Researcher: The target is a GYD domain-containing protein from a Rhodospirillaceae bacterium.

Target sequence: MPLFMTEAKFTEETLGLMTTRPSDRPDAVAKVIEAHGGKLQNFYWVFGDTDVVFTYEARNNETALAILMALSNGDAVAFHKTRVLISNKEAMAAMRRAGRVKTGYTWPRREWEGWIDEGGEG

Starting minibinder: DDDDDPNDLALFDFIFNLLARVRRRRGRFTPEELAELNAAIDGMSPGARELAEEWLEGRPDFRRAVAAL

Modelled complex:
């Protein structure tokens, strides 16, 4: 299944409530993801611009979108950003494919060498 | 699915973050913000657009932000 990564920032109000009544966010997130046939892989609290980052599997981009809409229910989240991830194996396959598809573009050196051979007698 | 577009996730991020900003200031969408919202929705694939419209219409904060009077 495709892999996704979501970063989210909670509102200050939500963070304040969590210090009073901590909750198991990975468990809550996993239940939503699993309800859509996906699987939570990793979940971390982070320092920086966002508060949490988590990776998960979903059938396709539309399923991931539905998961995000379900997770965005309510007012707890001030910001989120989601990326579709690819594995190193997938990235290498794409790189090999790009190398096999010749566009005819060459870096500037001697494009005219082909013209000389075809048109010259020399 | 062949029409499954990862750009839909980026457009949803934009829609969500715009609504969150408007909600935080307890205001209504400006004309410019409404145009950006509509452009983002229009850029989504048809299935994702329907989901986004339903999601927005079900939210009290969205309904407040578009209320005309």
């Amino acid at each position: 299944m495709p892999l996704f990564m979501t970063e989210a920032k909670f509102t200050e109000e939500t963070l304040g409530l969590m210090t009073t009544r901590p909750s198991d966010r990975p468990d809550a997130v996993a239940k939503v993801i699993e309800a859509h046939g996906g699987k939570l892989q990793n979940f971390y609290w982070v320092f920086g611009d966002t508060d949490v980052v988590f990776t998960y599997e979903a059938r396709n981009n539309e399923t991931a979108l539905a998961i995000l809409m379900a997770l965005s229910n309510g007012d707890a989240v001030a910001f989120h950003k989601t990326r579709v991830l690819i594995s190193n194996k997938e990235a290498m396959a794409a790189m090999r494919r790009a190398g096999r598809v010749k566009t005819g573009y060459t870096w500037p050196r001697r494009e005219w060498e082909g013209w000389i051979d075809e048109g010259g007698e020399g | 699915d062949d029409d499954d577009d990862p750009n839909d996730l980026a457009l949803f991020d934009f829609i969500f973050n715009l609504l969150a900003r408007v909600r935080r200031r307890r205001g209504r969408f400006t004309p410019e913000e409404l145009a950006e919202l509509n452009a983002a929705i229009d850029g989504m694939s048809p299935g994702a657009r329907e989901l986004a419209e339903e999601w927005l219409e079900g939210r009290p904060d969205f309904r407040r932000a578009v209320a005309a009077l």

Modeller: All structures and effects on binding here are computed predictions, not measurements.

Researcher: What does A48G do, in the binder's third helix?

Modeller: It is predicted to leave binding about the same. Ala48 only grazes the target's Leu65, and glycine does likewise, so the methyl group seems to contribute little. The parent sequence, meaning the best design so far, remains the starting one.

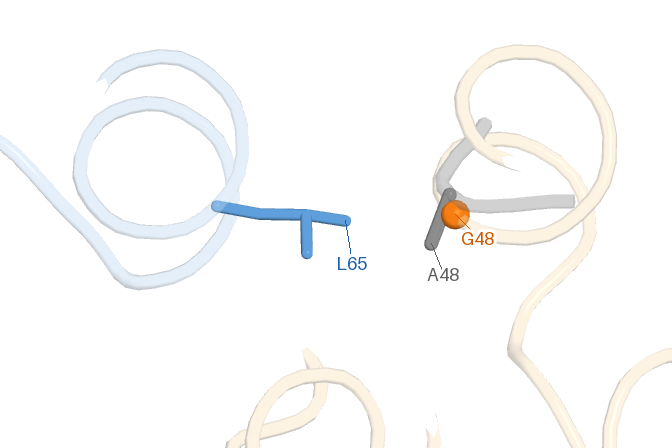
A48G beside target Leu65, with the old side chain in gray, the new in orange and target residues in blue. Only one of the repeated predictions is pictured each time, with dashes for its possible hydrogen bonds; the description keeps to bonds found in a majority of the models.

Researcher: And P6Y+D13L+F16I, all in the first helix?

Modeller: Together they are predicted to impair binding severely, with no reliable placement of the binder. In the parent, Pro6 rests on the target's Asn61 and Val84, and Phe16 on its Ser72, Val77, Phe79 and His80. Asp13 hydrogen bonds to target His80 and the Thr82 backbone, which a leucine side chain cannot do. That may matter, but the effects can't be separated.

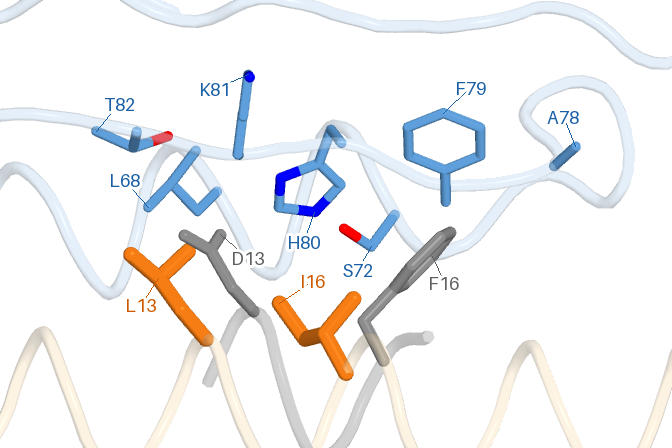
F16I and D13L, with target residues including Ser72, Phe79, His80 and Thr82.

Researcher: What about F16I alone?

Modeller: Predicted binding is essentially unchanged, and the parent stays. Isoleucine keeps the target's Val77 and His80 but loses Ser72 and Phe79, while binder Ala20 gains contact with target Ala78. A ring seems dispensable here, which points to P6Y, D13L or the combination in the previous step.

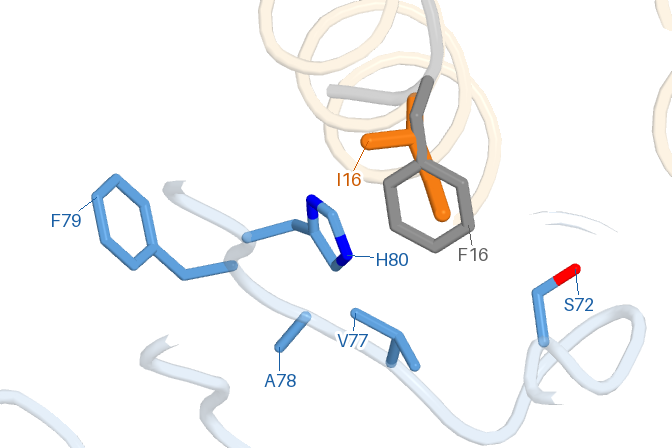
F16I among target Ser72, Val77, Ala78, Phe79 and His80.

Researcher: How does D4Y+N17Q+R59E fare?

Modeller: This set is predicted to impair binding greatly. Tyr4, in the opening loop, touches the target's Asn61 but lacks the aspartate's hydrogen bonds to Asn61 and Glu62. Gln17 still meets target Phe79 but loses the bond to the His80 backbone. Glu59, in the loop after the third helix, gives up arginine's bonds to the backbone of target Ser72 and Gly74. Backbone carbonyls need donors, which glutamate lacks, though any of these losses could contribute.

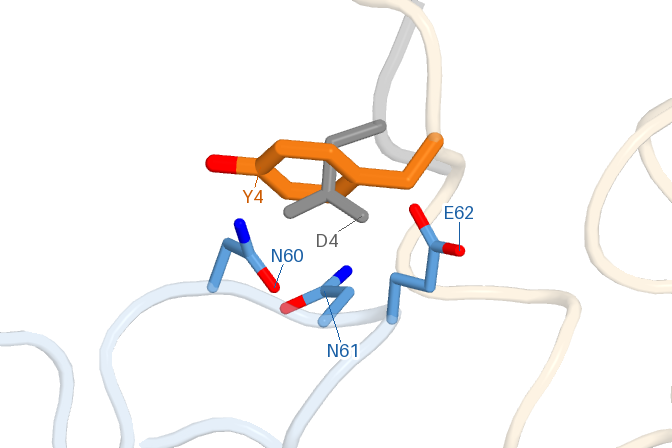
D4Y near target Asn60, Asn61 and Glu62.

Researcher: What happens with A48L?

Modeller: It is predicted to impair binding. Leucine reaches the target's Glu62 and Leu65, but binder Asp4 loses hydrogen bonds to target Asn61 and Glu62, and Pro6 leaves Asn61. Since glycine is tolerated, I infer that extra bulk here nudges the binder out of position.

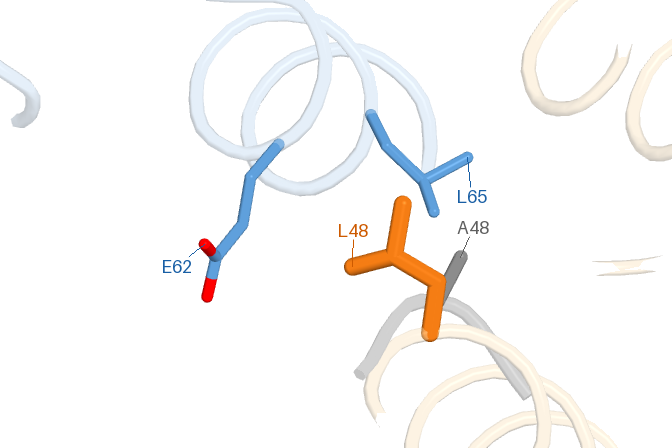
A48L beside target Glu62 and Leu65.

Researcher: And D1T+D13E+R23K?

Modeller: These are predicted to impair binding sharply. Binder position 1 makes no lasting contact either way. Glu13 keeps the bond to the target's Thr82 backbone but loses the one to His80. Lys23, in the first helix, retains the salt bridge to target Asp75 without arginine's packing against it. The groups' reach and shape may matter as well as their charge, but no change is isolated.

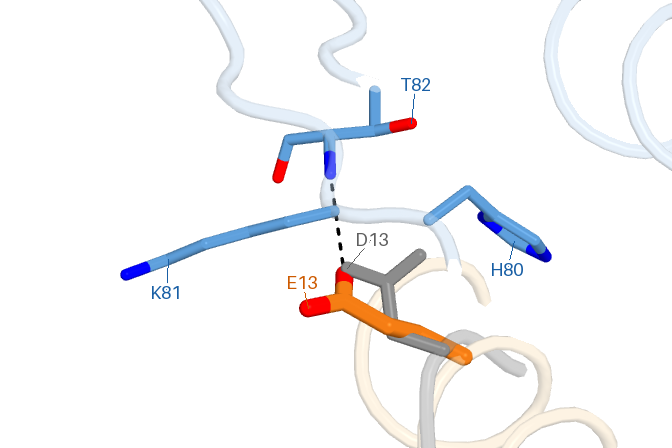
D13E with target His80, Lys81 and Thr82.

Researcher: What comes of L9M+F12L+R59L?

Modeller: The trio is predicted to impair binding heavily. In the first helix, Met9 keeps leucine's contacts with the target's Phe4, Asn61, Ala64 and Leu65, and adds Thr82. Leu12 stays against target Leu65, Leu68 and Met69 but misses His80, which phenylalanine reaches. Leu59 touches target Asn73 but cannot replace arginine's hydrogen bonds. Losing the ring or those bonds could plausibly be costly.

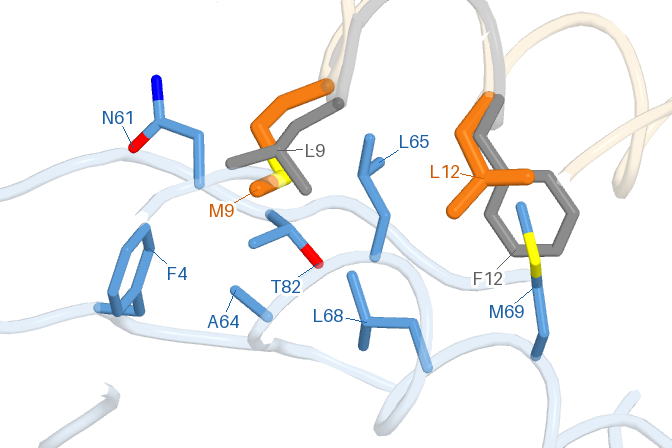
L9M and F12L, with target residues including Phe4, Leu65, Leu68 and Met69.

Researcher: How about D1E+N17D+G47F?

Modeller: They are predicted to impair binding by a wide margin. Glu1 stays clear of the target. Asp17 only brushes target Phe79 and loses the bond to the His80 backbone, perhaps because it lacks asparagine's amide donor. In the third helix, Gly47 hardly meets target Glu62, whereas Phe47 sets a nonpolar ring against that acid and binder Leu51 loses contact with it. Either site could be responsible.

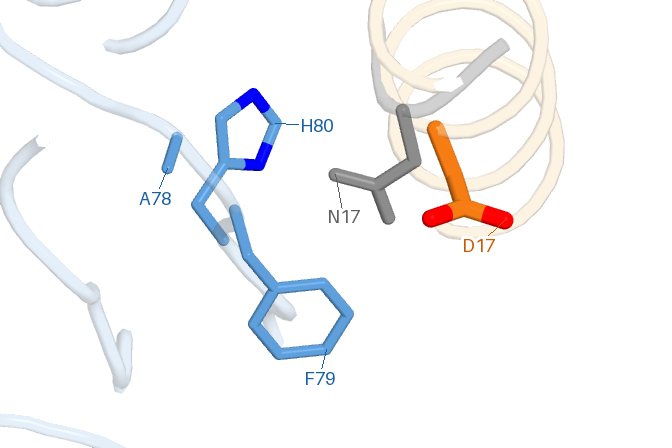
N17D near target Ala78, Phe79 and His80.

Researcher: What does P6S do?

Modeller: It makes no real difference to predicted binding, so the parent is kept. Serine loses proline's contact with target Val84 and only skims Asn61. Binder Asp5 forms hydrogen bonds to Asn61 as Asp4 loses them, suggesting that the acidic loop can rearrange and compensate.

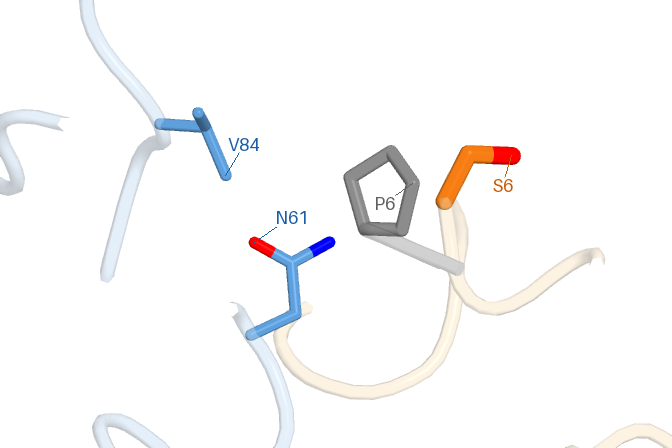
P6S beside target Asn61 and Val84.

Researcher: And L51M, in the third helix?

Modeller: This change is predicted to improve binding. Leucine touches the target's Glu62 and Met69, and methionine keeps those while adding Leu65 and Ala66. Its longer, flexible, unbranched side chain probably fits along the target helix more fully. L51M is carried into the parent sequence.

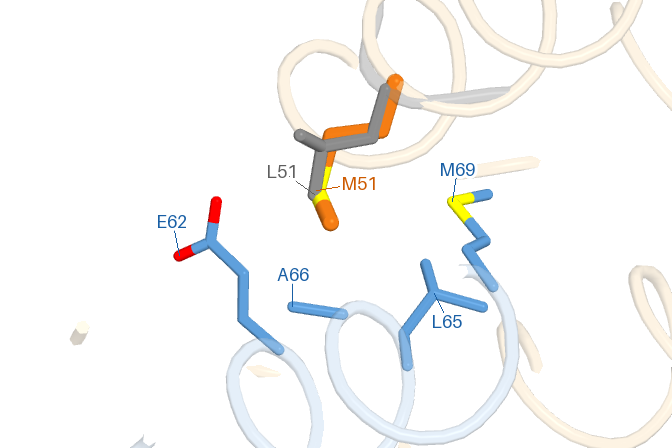
L51M against target Glu62, Leu65, Ala66 and Met69.

Researcher: What about A48Y+M51H+W55R, all in that same binder helix?

Modeller: They are predicted to impair binding drastically, and no dependable complex emerges. In the parent, Met51 and Trp55 both cover the target's Met69, and Trp55 hydrogen bonds to its backbone. Histidine and arginine probably suit that greasy patch poorly, while tyrosine adds bulk where leucine is already unfavorable. Their separate shares are unknown.

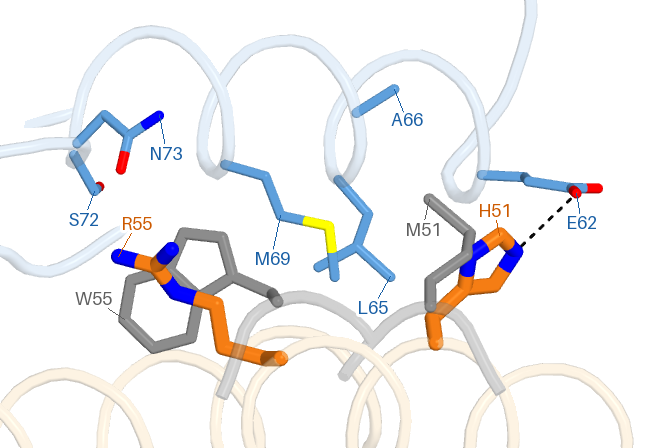
M51H and W55R, with target Glu62, Leu65, Ala66, Met69, Ser72 and Asn73.

Researcher: How does D5G+F16Y+R24K turn out?

Modeller: Predicted binding stays about level, and none of these is carried forward. Tyr16 loses target Phe79 but keeps Ser72, Val77 and His80, and gains a hydrogen bond to the Val77 backbone. Gly5 grazes target Asn61 as aspartate does, and Lys24, in the first helix, drops arginine's faint contact with target Ala78. Binder Asp4 also loses contacts with target Asn60 and Asn61, so either these are minor or gains offset them.

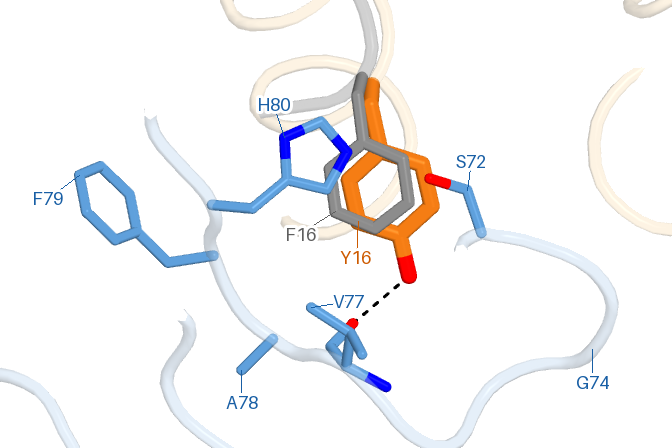
F16Y, with target residues including Ser72, Val77, Phe79 and His80.

Researcher: And L9F+A48G+A52F?

Modeller: This combination is predicted to impair binding strongly. Phe9 trades the target's Ala64 for Thr82 and Val84. Gly48 still just brushes target Leu65, and Phe52, also in the third helix, meets target Met69 as lightly as alanine does. A48G is neutral alone in the earlier parent, so I suspect a new ring crowds the interface or the binder itself, though the contacts don't establish that.

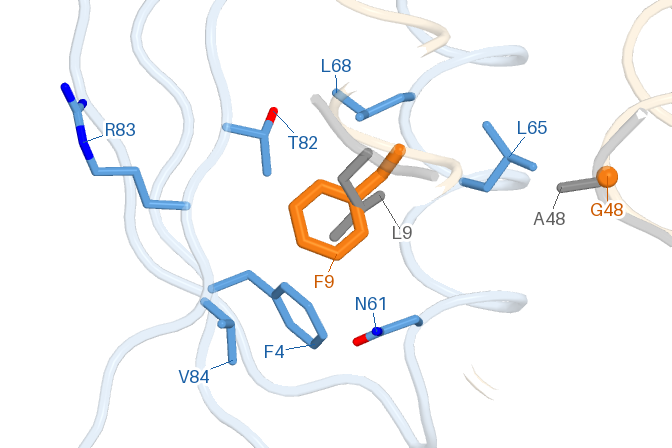
L9F and A48G, with target residues including Phe4, Leu65, Thr82 and Val84.

Researcher: What does D1E do by itself?

Modeller: Binding is predicted to hold steady, and the parent stays. Neither acid at the binder's tip has a stable contact with the target. That makes N17D and G47F the likelier sources of the loss when they accompany it.

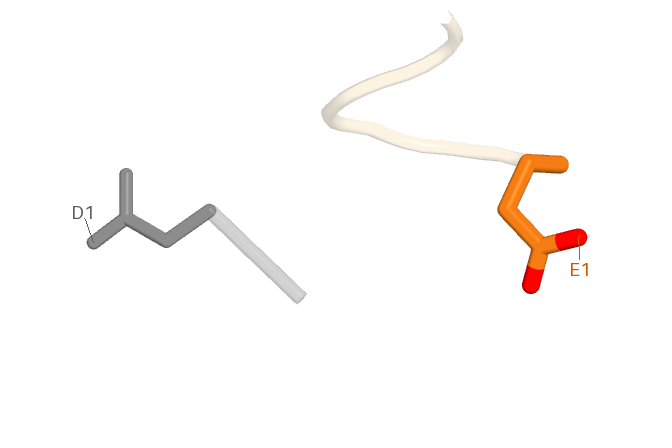
D1E, with the old binder laid onto the new pose and no target residue close enough to draw.

Researcher: What about F16Y+S45T+G47R?

Modeller: Together they are predicted to improve binding, and all join the parent sequence. Arg47 lies against the target's Glu62 and forms a salt bridge that glycine cannot offer. Tyr16 again exchanges target Phe79 for a bond to the Val77 backbone, while loop position 45 stays off the target. F16Y also appears in a neutral set, so the salt bridge is an attractive explanation, but nothing isolates it.

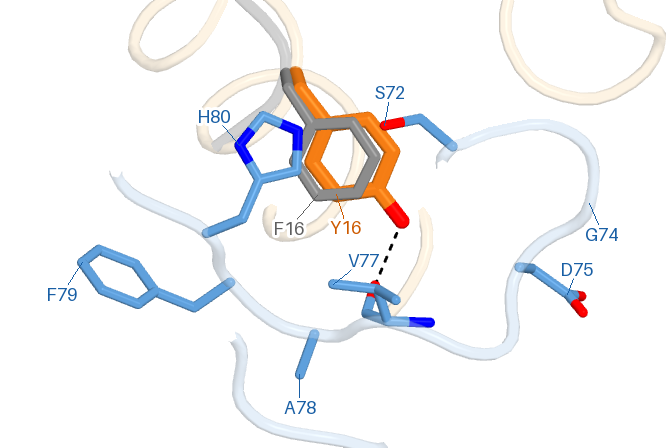
F16Y, with target residues including Ser72, Asp75, Val77 and His80.

Researcher: And D13W?

Modeller: It is predicted to impair binding severely. Tryptophan still touches the target's His80 and Lys81 but loses the hydrogen bonds to His80 and the Thr82 backbone. Binder Pro6 also comes away from target Asn61 and Val84. Together with the poor sets containing leucine or glutamate here, this suggests that the site needs a short hydrogen bond acceptor.

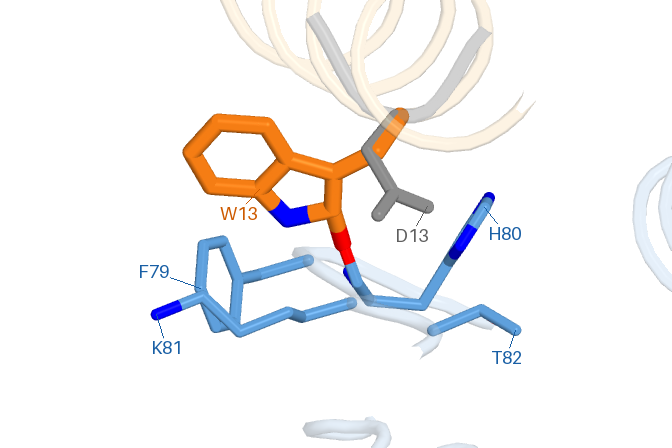
D13W with target Phe79, His80, Lys81 and Thr82.

Researcher: Which design is best overall?

Modeller: The one carrying F16Y+S45T+G47R+L51M. It is predicted to improve binding greatly over the start, and its interface is modelled with confidence.

Its sequence is: DDDDDPNDLALFDFIYNLLARVRRRRGRFTPEELAELNAAIDGMTPRAREMAEEWLEGRPDFRRAVAAL

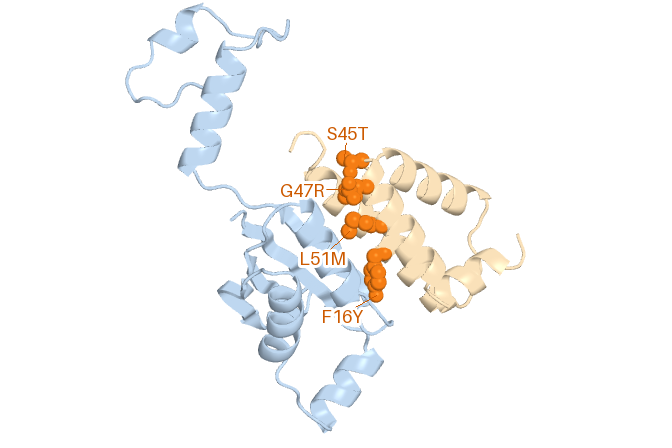
The whole final complex, with the target in pale blue, the binder in pale orange and side chains that differ from the start as orange spheres.

Researcher: What does this target want from a binder?

Modeller: The predictions favor nonpolar cover for the target helix around Leu65, Leu68 and Met69, supplied by binder Leu9, Phe12, Met51 and Trp55. Methionine at 51 is the clearest individual gain. Along the target strand from Phe79 to Thr82, they favor short polar side chains, above all Asp13 and probably Asn17. Binder position 16 accepts phenylalanine, isoleucine or tyrosine.

Around the rim, the favored design offers arginines: Arg47 to the target's Glu62, Arg23 near its Asp75, and Arg59 to the backbone of its Ser72 and Gly74. Support for these, as for positions 9, 12, 17 and 55, comes only from contacts and combined changes. The binder's opening loop meets target Asn61 through Asp4 but seems adaptable.

The predictions argue against bulk at binder positions 13 and 48 and, less certainly, against rings at 9 and 52 or giving up hydrogen bonds to the target's backbone at 17 and 59. Touching more of the target does not by itself improve predicted binding.